Nanobody side chains at the surface of ImuA

The target is protein ImuA from Rhodobacterales, possibly a single domain of it: MLELWPDVYLTLGRVHEACGPSRRSLAIMIAQKTQGPIFWIVPQWGTDYLHADGMISFINPGRLTFLSPKRAEDILWCVEEVLRSGAVPLVVVDLPSLPALTPIRRLHLAAETGMSDGTSRPLGLLLTPGDGGAPGVESRWQLTASHQGPNNSWQLERIRSRTDAPRSWQLSLNPSGYELRPFRKGSKLYSGE

The starting design is a nanobody: QVQLQESGGGLVQAGGSLRLSCAASRSLPSNSIINWYRQPPGMQRELVATIFSRGRTFYADSVKGRFTISRDRARNTVYLQMNSLKPEDTGVYYCNALASVRGVRVGSDYWGQGTQVTVSS

Modelled complex:
């Protein structure tokens, strides 16, 4: 298990999904909790955002390898190869659309091979548009900027998990680090606006 | 420990060719990934080419069609064949291996010391 925050875990050696407008920020927050090299795979038609200086500056650039495959079918193939290597603890892939189930099952098999043949327990992180829905992922998370509260605030939602019930939190970045607060029962949060 | 040593750099006229070699100090796992990076003068290091474990290759647009990455597993060596060189290809070329080697820390990321390539006009 990778612990991001209290009660917020990612099962290692599995493929997870991040969606919502701030999904790339969530990917950076996840990366901050990992050690070692990172692959970040972006489609060729989306490379204009590869070198954004915002949240990406929180990651030592020496960790990052960016790949931009030209063909859509090559995107998940690259993820599969990275997971199989057993040497890359995190691979992030920015997908323009939801993937099919069969490729996702291959990613899980590749991660399993990487763990058995290597010494790494890799994470695959799929960044998907809208509310997500990639089939066969271990968990699905949504991050949305919050206009309620201080700057650098988000709503984090666990939409789906194989192991845990859906849940929501308020996430804030303060000078001392990230602070996570659960949403209170009976309160309607502004995530559904 | 895994150590990588680049060789084959040097001074070459525009339009010329060089072949860079990256020798590993020990056998790398079959599922390892090998990259070539370059650092142009005064610029950040940039990815040039990748060879994946199953032999598929990926190239930066700026070198596509001119550069070829290849791997000789028997010799523990990866090559970068650089043809039709341009002054813009000038820089320090680094070999990078992503390999999980028994007895070495997880998530290992190995870099060579680099070899200088200078392309004169």
């Amino acid at each position: 298990m990778l612990e991001l925050w209290p009660d917020v875990y990612l099962t290692l050696g599995r493929v997870h999904e991040a969606c919502g407008p701030s999904r790339r920020s969530l990917a950076i927050m996840i990366a901050q909790k990992t050690q070692g090299p990172i692959f970040w795979i972006v489609p060729q038609w989306g490379t204009d955002y590869l070198h954004a200086d915002g949240m990406i500056s929180f990651i030592n650039p020496g960790r990052l390898t960016f790949l931009s495959p030209k063909r859509a079918e090559d995107i998940l193939w690259c993820v599969e190869e990275v997971l199989r290597s057993g040497a890359v603890p995190l691979v992030v892939v920015d997908l323009p659309s939801l993937p099919a189930l069969t490729p996702i099952r291959r990613l899980h098999l590749a991660a399993e091979t990487g763990m058995s043949d290597g010494t790494s327990r890799p994470l695959g992180l799929l960044l998907t548009p809208g509310d997500g829905g990639a089939p066969g992922v271990e968990s699905r998370w949504q991050l949305t900027a919050s206009h309620q509260g201080p700057n650098n605030s988000w709503q984090l939602e666990r939409i789906r998990s194989r192991t845990d019930a859906p849940r929501s939190w308020q996430l804030s970045l303060n000078p001392s680090g990230y602070e996570l607060r659960p949403f209170r029962k009976g309160s309607k949060l502004y995530s559904g606006e | 420990q895994v150590q990588l040593q680049e060789s084959g750099g040097g001074l070459v006229q525009a339009g010329g060719s060089l072949r860079l070699s990256c020798a590993a100090s020990r056998s790398l796992p079959s599922n390892s990934i090998i990259n070539w990076y370059r650092q142009p003068p005064g610029m950040q290091r940039e990815l040039v080419a990748t060879i994946f474990s199953r032999g598929r290759t990926f190239y930066a647009d700026s070198v596509k069609g001119r550069f070829t990455i290849s791997r000789d597993r028997a010799r523990n060596t990866v090559y970068l064949q650089m043809n039709s060189l341009k002054p813009e290809d000038t820089g320090v070329y680094y070999c990078n291996a992503l390999a999980s080697v028994r007895g070495v820390r997880v998530g290992s990321d190995y870099w060579g010391q680099g070899t200088q390539v200078t392309v004169s006009s």

Residues are numbered sequentially along each chain. All structures and binding effects here are computed, and none is measured.

The nanobody's CDR2 lies against a target helix, with F52 among W77, C78, E81, V82 and the strand residue L67. Nearby, binder F58 covers target L67 and P69. I33 in CDR1 and L98 in CDR3 both meet target F39. Each design is compared with the parent, the best design up to that point.

Problem: What does F58S do to the starting design?

Solution: It is predicted to bind worse. The phenylalanine covers target L67 and P69, whereas serine only grazes L67. Lost nonpolar contact is the likely cost.

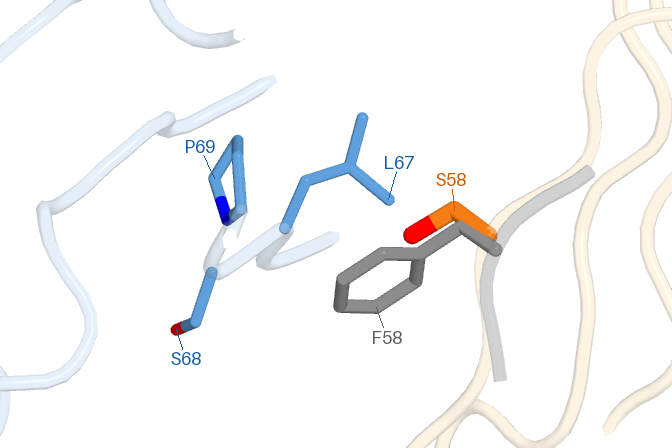
F58S beside target L67, S68 and P69, with the old side chain gray, the new one orange and target residues blue. Each close-up shows one of several predicted models, with close polar atoms joined by dashes; the text follows the consensus of the predictions, so the two can differ.

Problem: How does F52V fare?

Solution: It scores far below the parent. The ring of F52 lies among target L67, W77, C78, E81 and V82, and with valine no reliable complex emerges. Valine is hydrophobic too, but probably too short to fill this site.

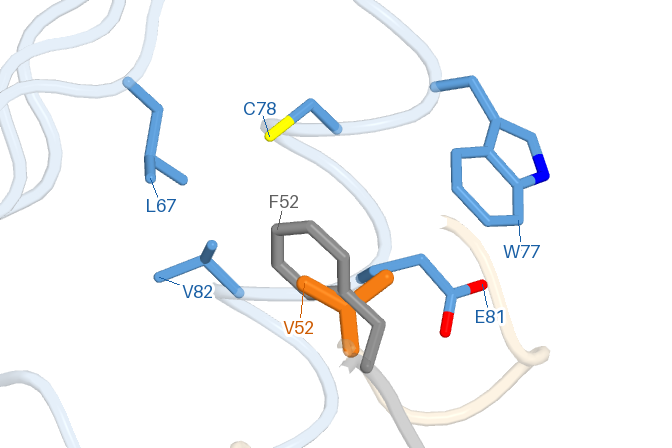
F52V with target L67, W77, C78, E81 and V82.

Problem: What follows from S108A in CDR3?

Solution: Predicted binding is essentially unchanged. Serine and alanine both just brush target A87, so the hydroxyl seems to add little. The parent stays.

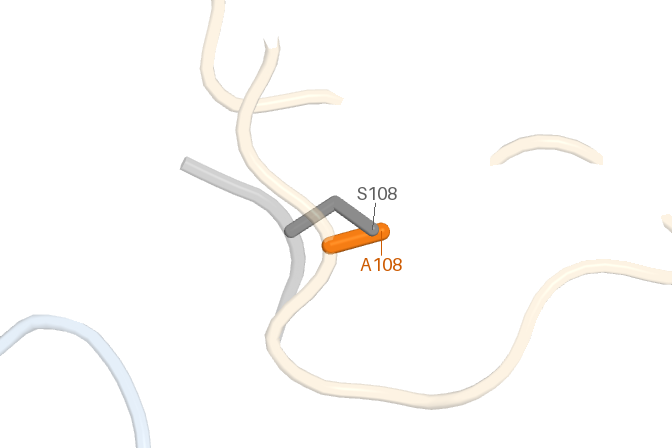
S108A, with no target residue close enough to draw.

Problem: What is the effect of S53R/F58Y?

Solution: The pair is expected to enhance affinity and becomes the parent. S53 hydrogen-bonds to target E81, while the longer arginine reaches a salt bridge with D117, bonds to the R84 backbone and touches S85. Tyrosine keeps the ring contact with target L67 and P69 and adds a hydrogen bond to the S68 backbone. Neighboring contacts shift too, with binder N31 losing its bond to target R84. Neither change is tested alone, so the credit cannot be divided.

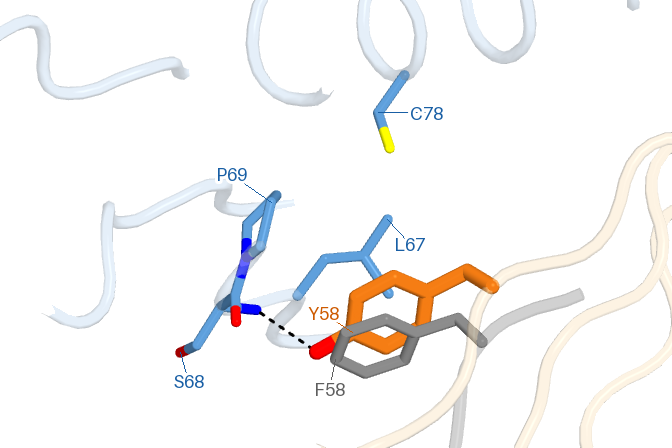
F58Y with target L67, S68, P69 and C78.

Problem: How does R56S/Y58R compare with this parent?

Solution: It is predicted to bind far worse. In the parent, R56 lies along target W77 and E81, and Y58 covers L67 through P69. The variant has no dependable pose. Shortening the first side chain or putting a charge on a largely nonpolar patch could each be responsible.

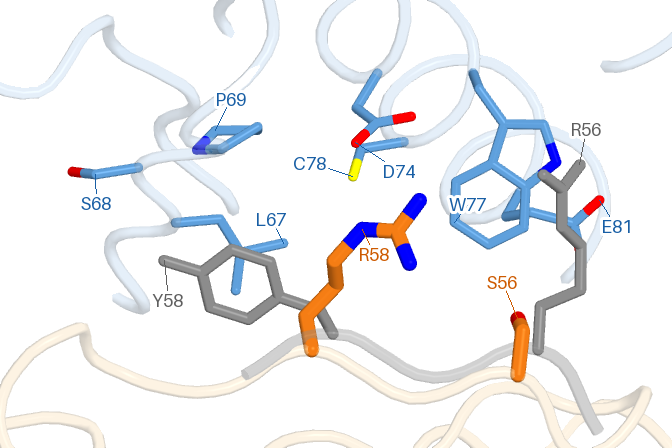
R56S/Y58R with target L67, S68, P69, D74, W77, C78 and E81.

Problem: What happens with N31D/R56V?

Solution: This design falls far below the parent in score. N31 hydrogen-bonds to the backbone of target S85, and aspartate has no side-chain donor to offer. Valine lacks the reach and charge of R56 beside target W77 and E81. The variant cannot be placed with confidence. Both designs that replace R56 suffer, which suggests it matters, though each carries a second change.

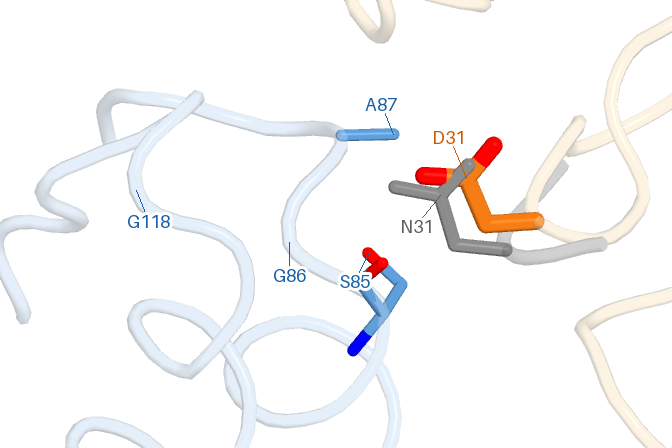
N31D with target S85, G86, A87 and G118.

Problem: What does F52N do?

Solution: A large drop in affinity is expected. The parent's ring rests against target W77, E81 and V82, and the asparagine variant finds no convincing fit. A small polar amide is probably a poor substitute on this mostly hydrophobic surface.

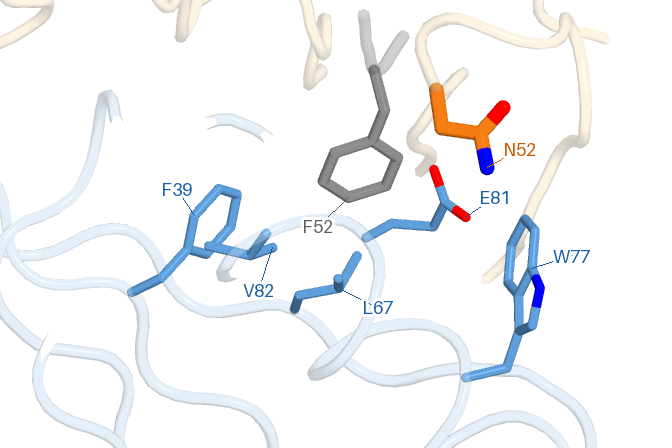
F52N with target F39, L67, W77, E81 and V82.

Problem: How does D109N in CDR3 fare?

Solution: It scores above the parent and is carried forward. Aspartate scarcely reaches target G62, but asparagine hydrogen-bonds to its backbone. The amide is similar in size and can donate to a carbonyl oxygen, which plausibly explains the gain.

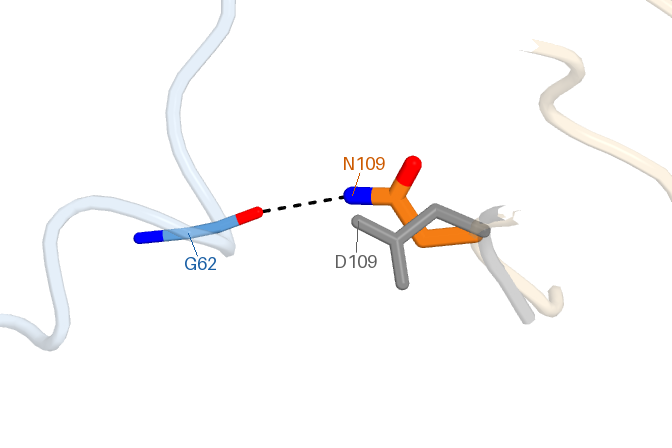
D109N beside target G62.

Problem: What comes of I33T in CDR1?

Solution: Predicted binding is much worse. Isoleucine sits against target F39 and S85, while the smaller, more polar threonine only skims them. Binder N31 and R56 also lose contacts. A hydrogen bond from binder Y37 to target T65 appears, but evidently does not compensate.

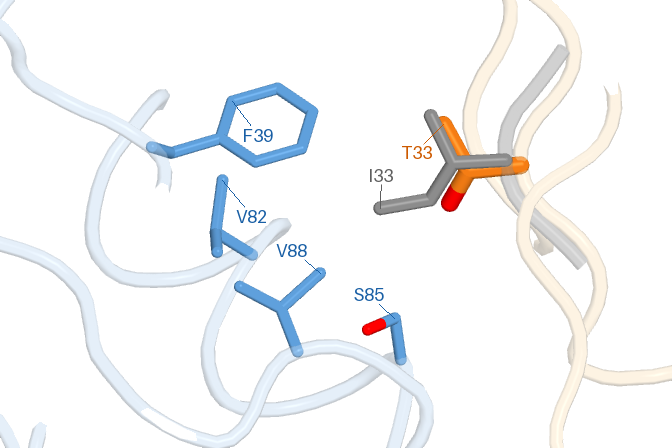
I33T with target F39, V82, S85 and V88.

Problem: What is the result of Y58I?

Solution: It scores about level with the parent, which is kept. Isoleucine gives up the tyrosine's contacts with target L67, S68 and P69 and leans on W77 and C78 instead. Elsewhere, binder R53 loses contacts while N31, I33 and Y37 gain some. Given the earlier serine result, position 58 seems to need nonpolar bulk more than a ring as such.

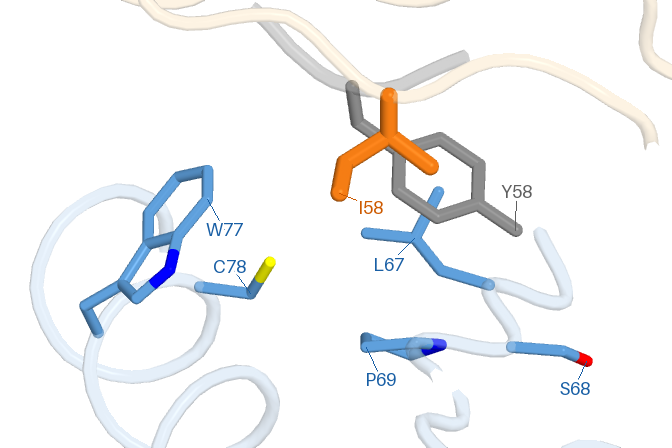
Y58I with target L67, S68, P69, W77 and C78.

Problem: How does V106T in CDR3 compare?

Solution: Expected affinity hardly moves, and the change is not kept. Valine and threonine have similar shapes and both rest against target Q35, a polar loop residue that appears to accept either.

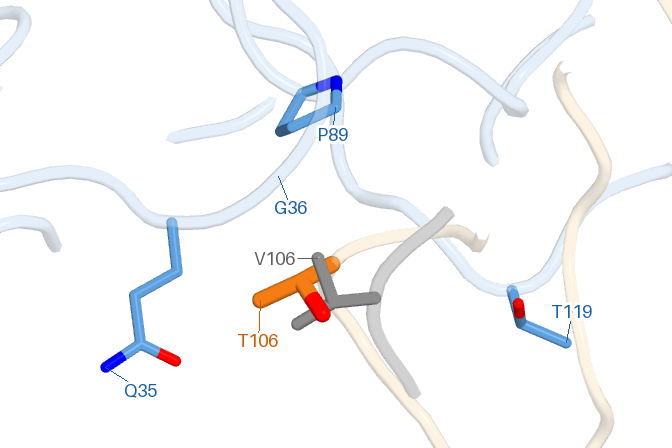
V106T with target Q35, G36, P89 and T119.

Problem: What does L98I do?

Solution: The design is predicted to bind better and becomes the parent. Both isomers contact target P37 and F39, and binder V106 loses its contact with Q35. The contacts do not explain the gain, though branching closer to the backbone may give a snugger fit.

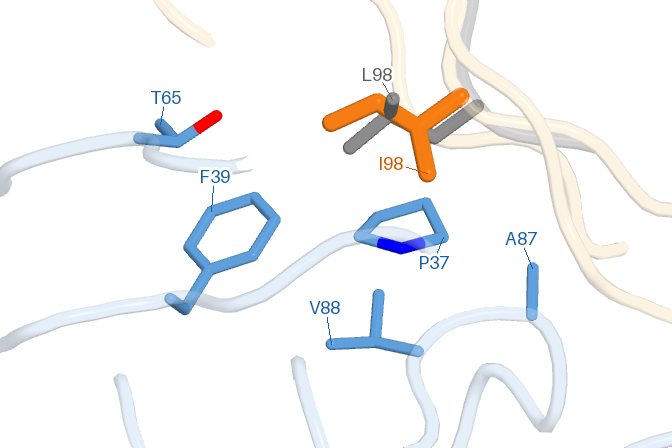
L98I with target P37, F39, T65, A87 and V88.

Problem: What follows from F52Q/S100R?

Solution: The pair scores far below the parent. Glutamine removes the ring from target W77, E81 and V82, and arginine replaces a small serine that hydrogen-bonds to T119. No trustworthy pose results. Earlier substitutions at 52 suggest that losing the ring could suffice, so the effect of S100R is unknown.

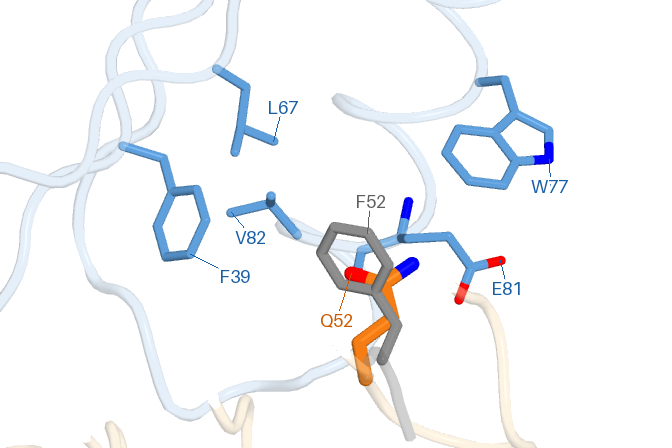
F52Q, overlaid on the parent's pose, with target F39, L67, W77, E81 and V82.

Problem: How does T50R/R105H fare?

Solution: It is expected to reduce affinity sharply. T50 sits at the fringe of target L67, where a long, charged arginine may not fit. R105 bonds to target T119 through its backbone, which histidine could in principle also do. With the variant's placement uncertain, neither change can be singled out.

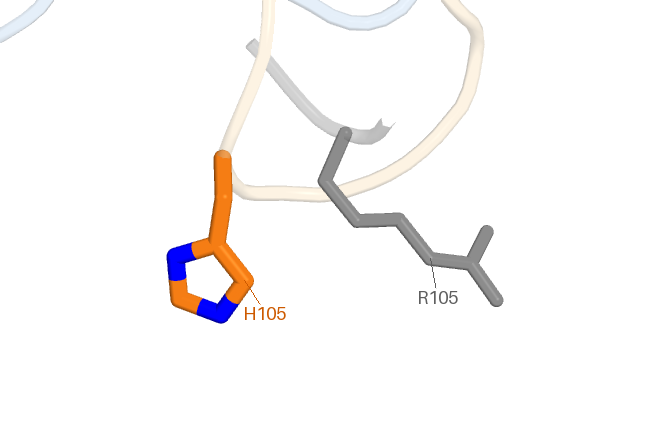
R105H, overlaid on the parent's pose, with no target residue close enough to draw.

Problem: What is the effect of N35L/F52W?

Solution: This design is predicted to bind worse. Leucine, like asparagine, makes only glancing contact with target T65. Tryptophan keeps target W77 and E81 and gains L67, but loses V82. An aromatic ring here seems to preserve the pose, although either change could account for the decline.

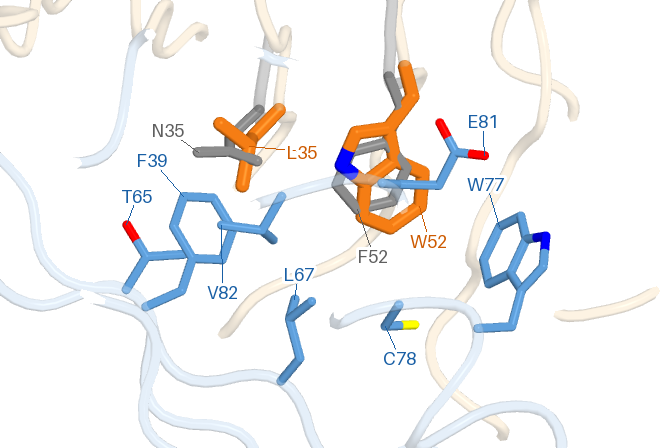
N35L/F52W with target F39, T65, L67, W77, C78, E81 and V82.

Problem: What happens with N35F/V104L?

Solution: It scores below the parent. Phenylalanine presses against target F39 and T65, where asparagine only grazes T65, and position 104 stays marginal to T119. The added contact does not explain the decline. Both designs with a larger hydrophobe at 35 lose ground, but neither isolates it.

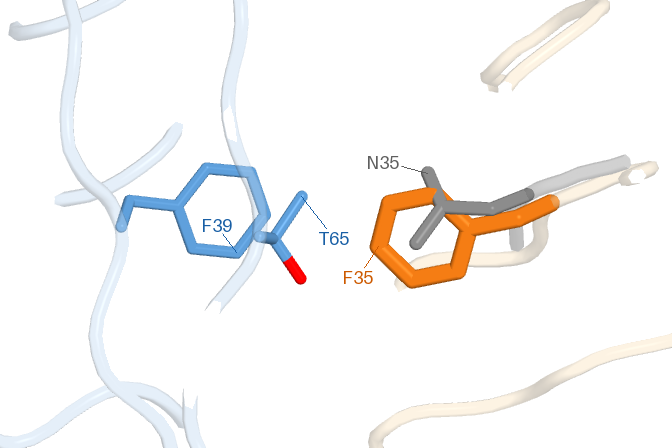
N35F with target F39 and T65.

The best design overall carries S53R/F58Y/L98I/D109N. It scores far above the start, and its interface is modelled with confidence.

Its sequence is: QVQLQESGGGLVQAGGSLRLSCAASRSLPSNSIINWYRQPPGMQRELVATIFRRGRTYYADSVKGRFTISRDRARNTVYLQMNSLKPEDTGVYYCNAIASVRGVRVGSNYWGQGTQVTVSS

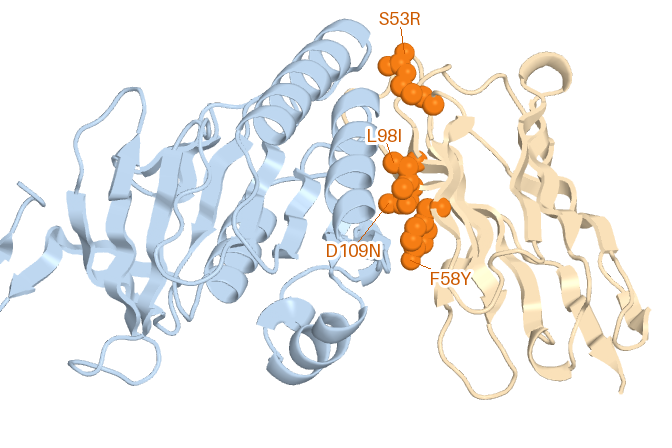
The final complex, with the target pale blue, the binder pale orange and side chains that differ from the start as orange spheres.

For this target, the predictions favor a hydrophobic center: phenylalanine at binder position 52 against target W77, E81 and V82, and isoleucines at 33 and 98 against F39. Position 58 suits a sizable hydrophobic side chain, with tyrosine and isoleucine about equal. Around this center, they favor asparagine at 109 bonding to the target's G62 backbone and, alongside Y58, arginine at 53 reaching target D117. Binder positions 106 and 108 tolerate the conservative changes tried.

The predictions argue against smaller or more polar side chains at 33 and 52, and against serine at 58. On the weaker evidence of paired changes, they also favor keeping binder R56 beside target W77 and E81, and avoiding added bulk at 35 and 50.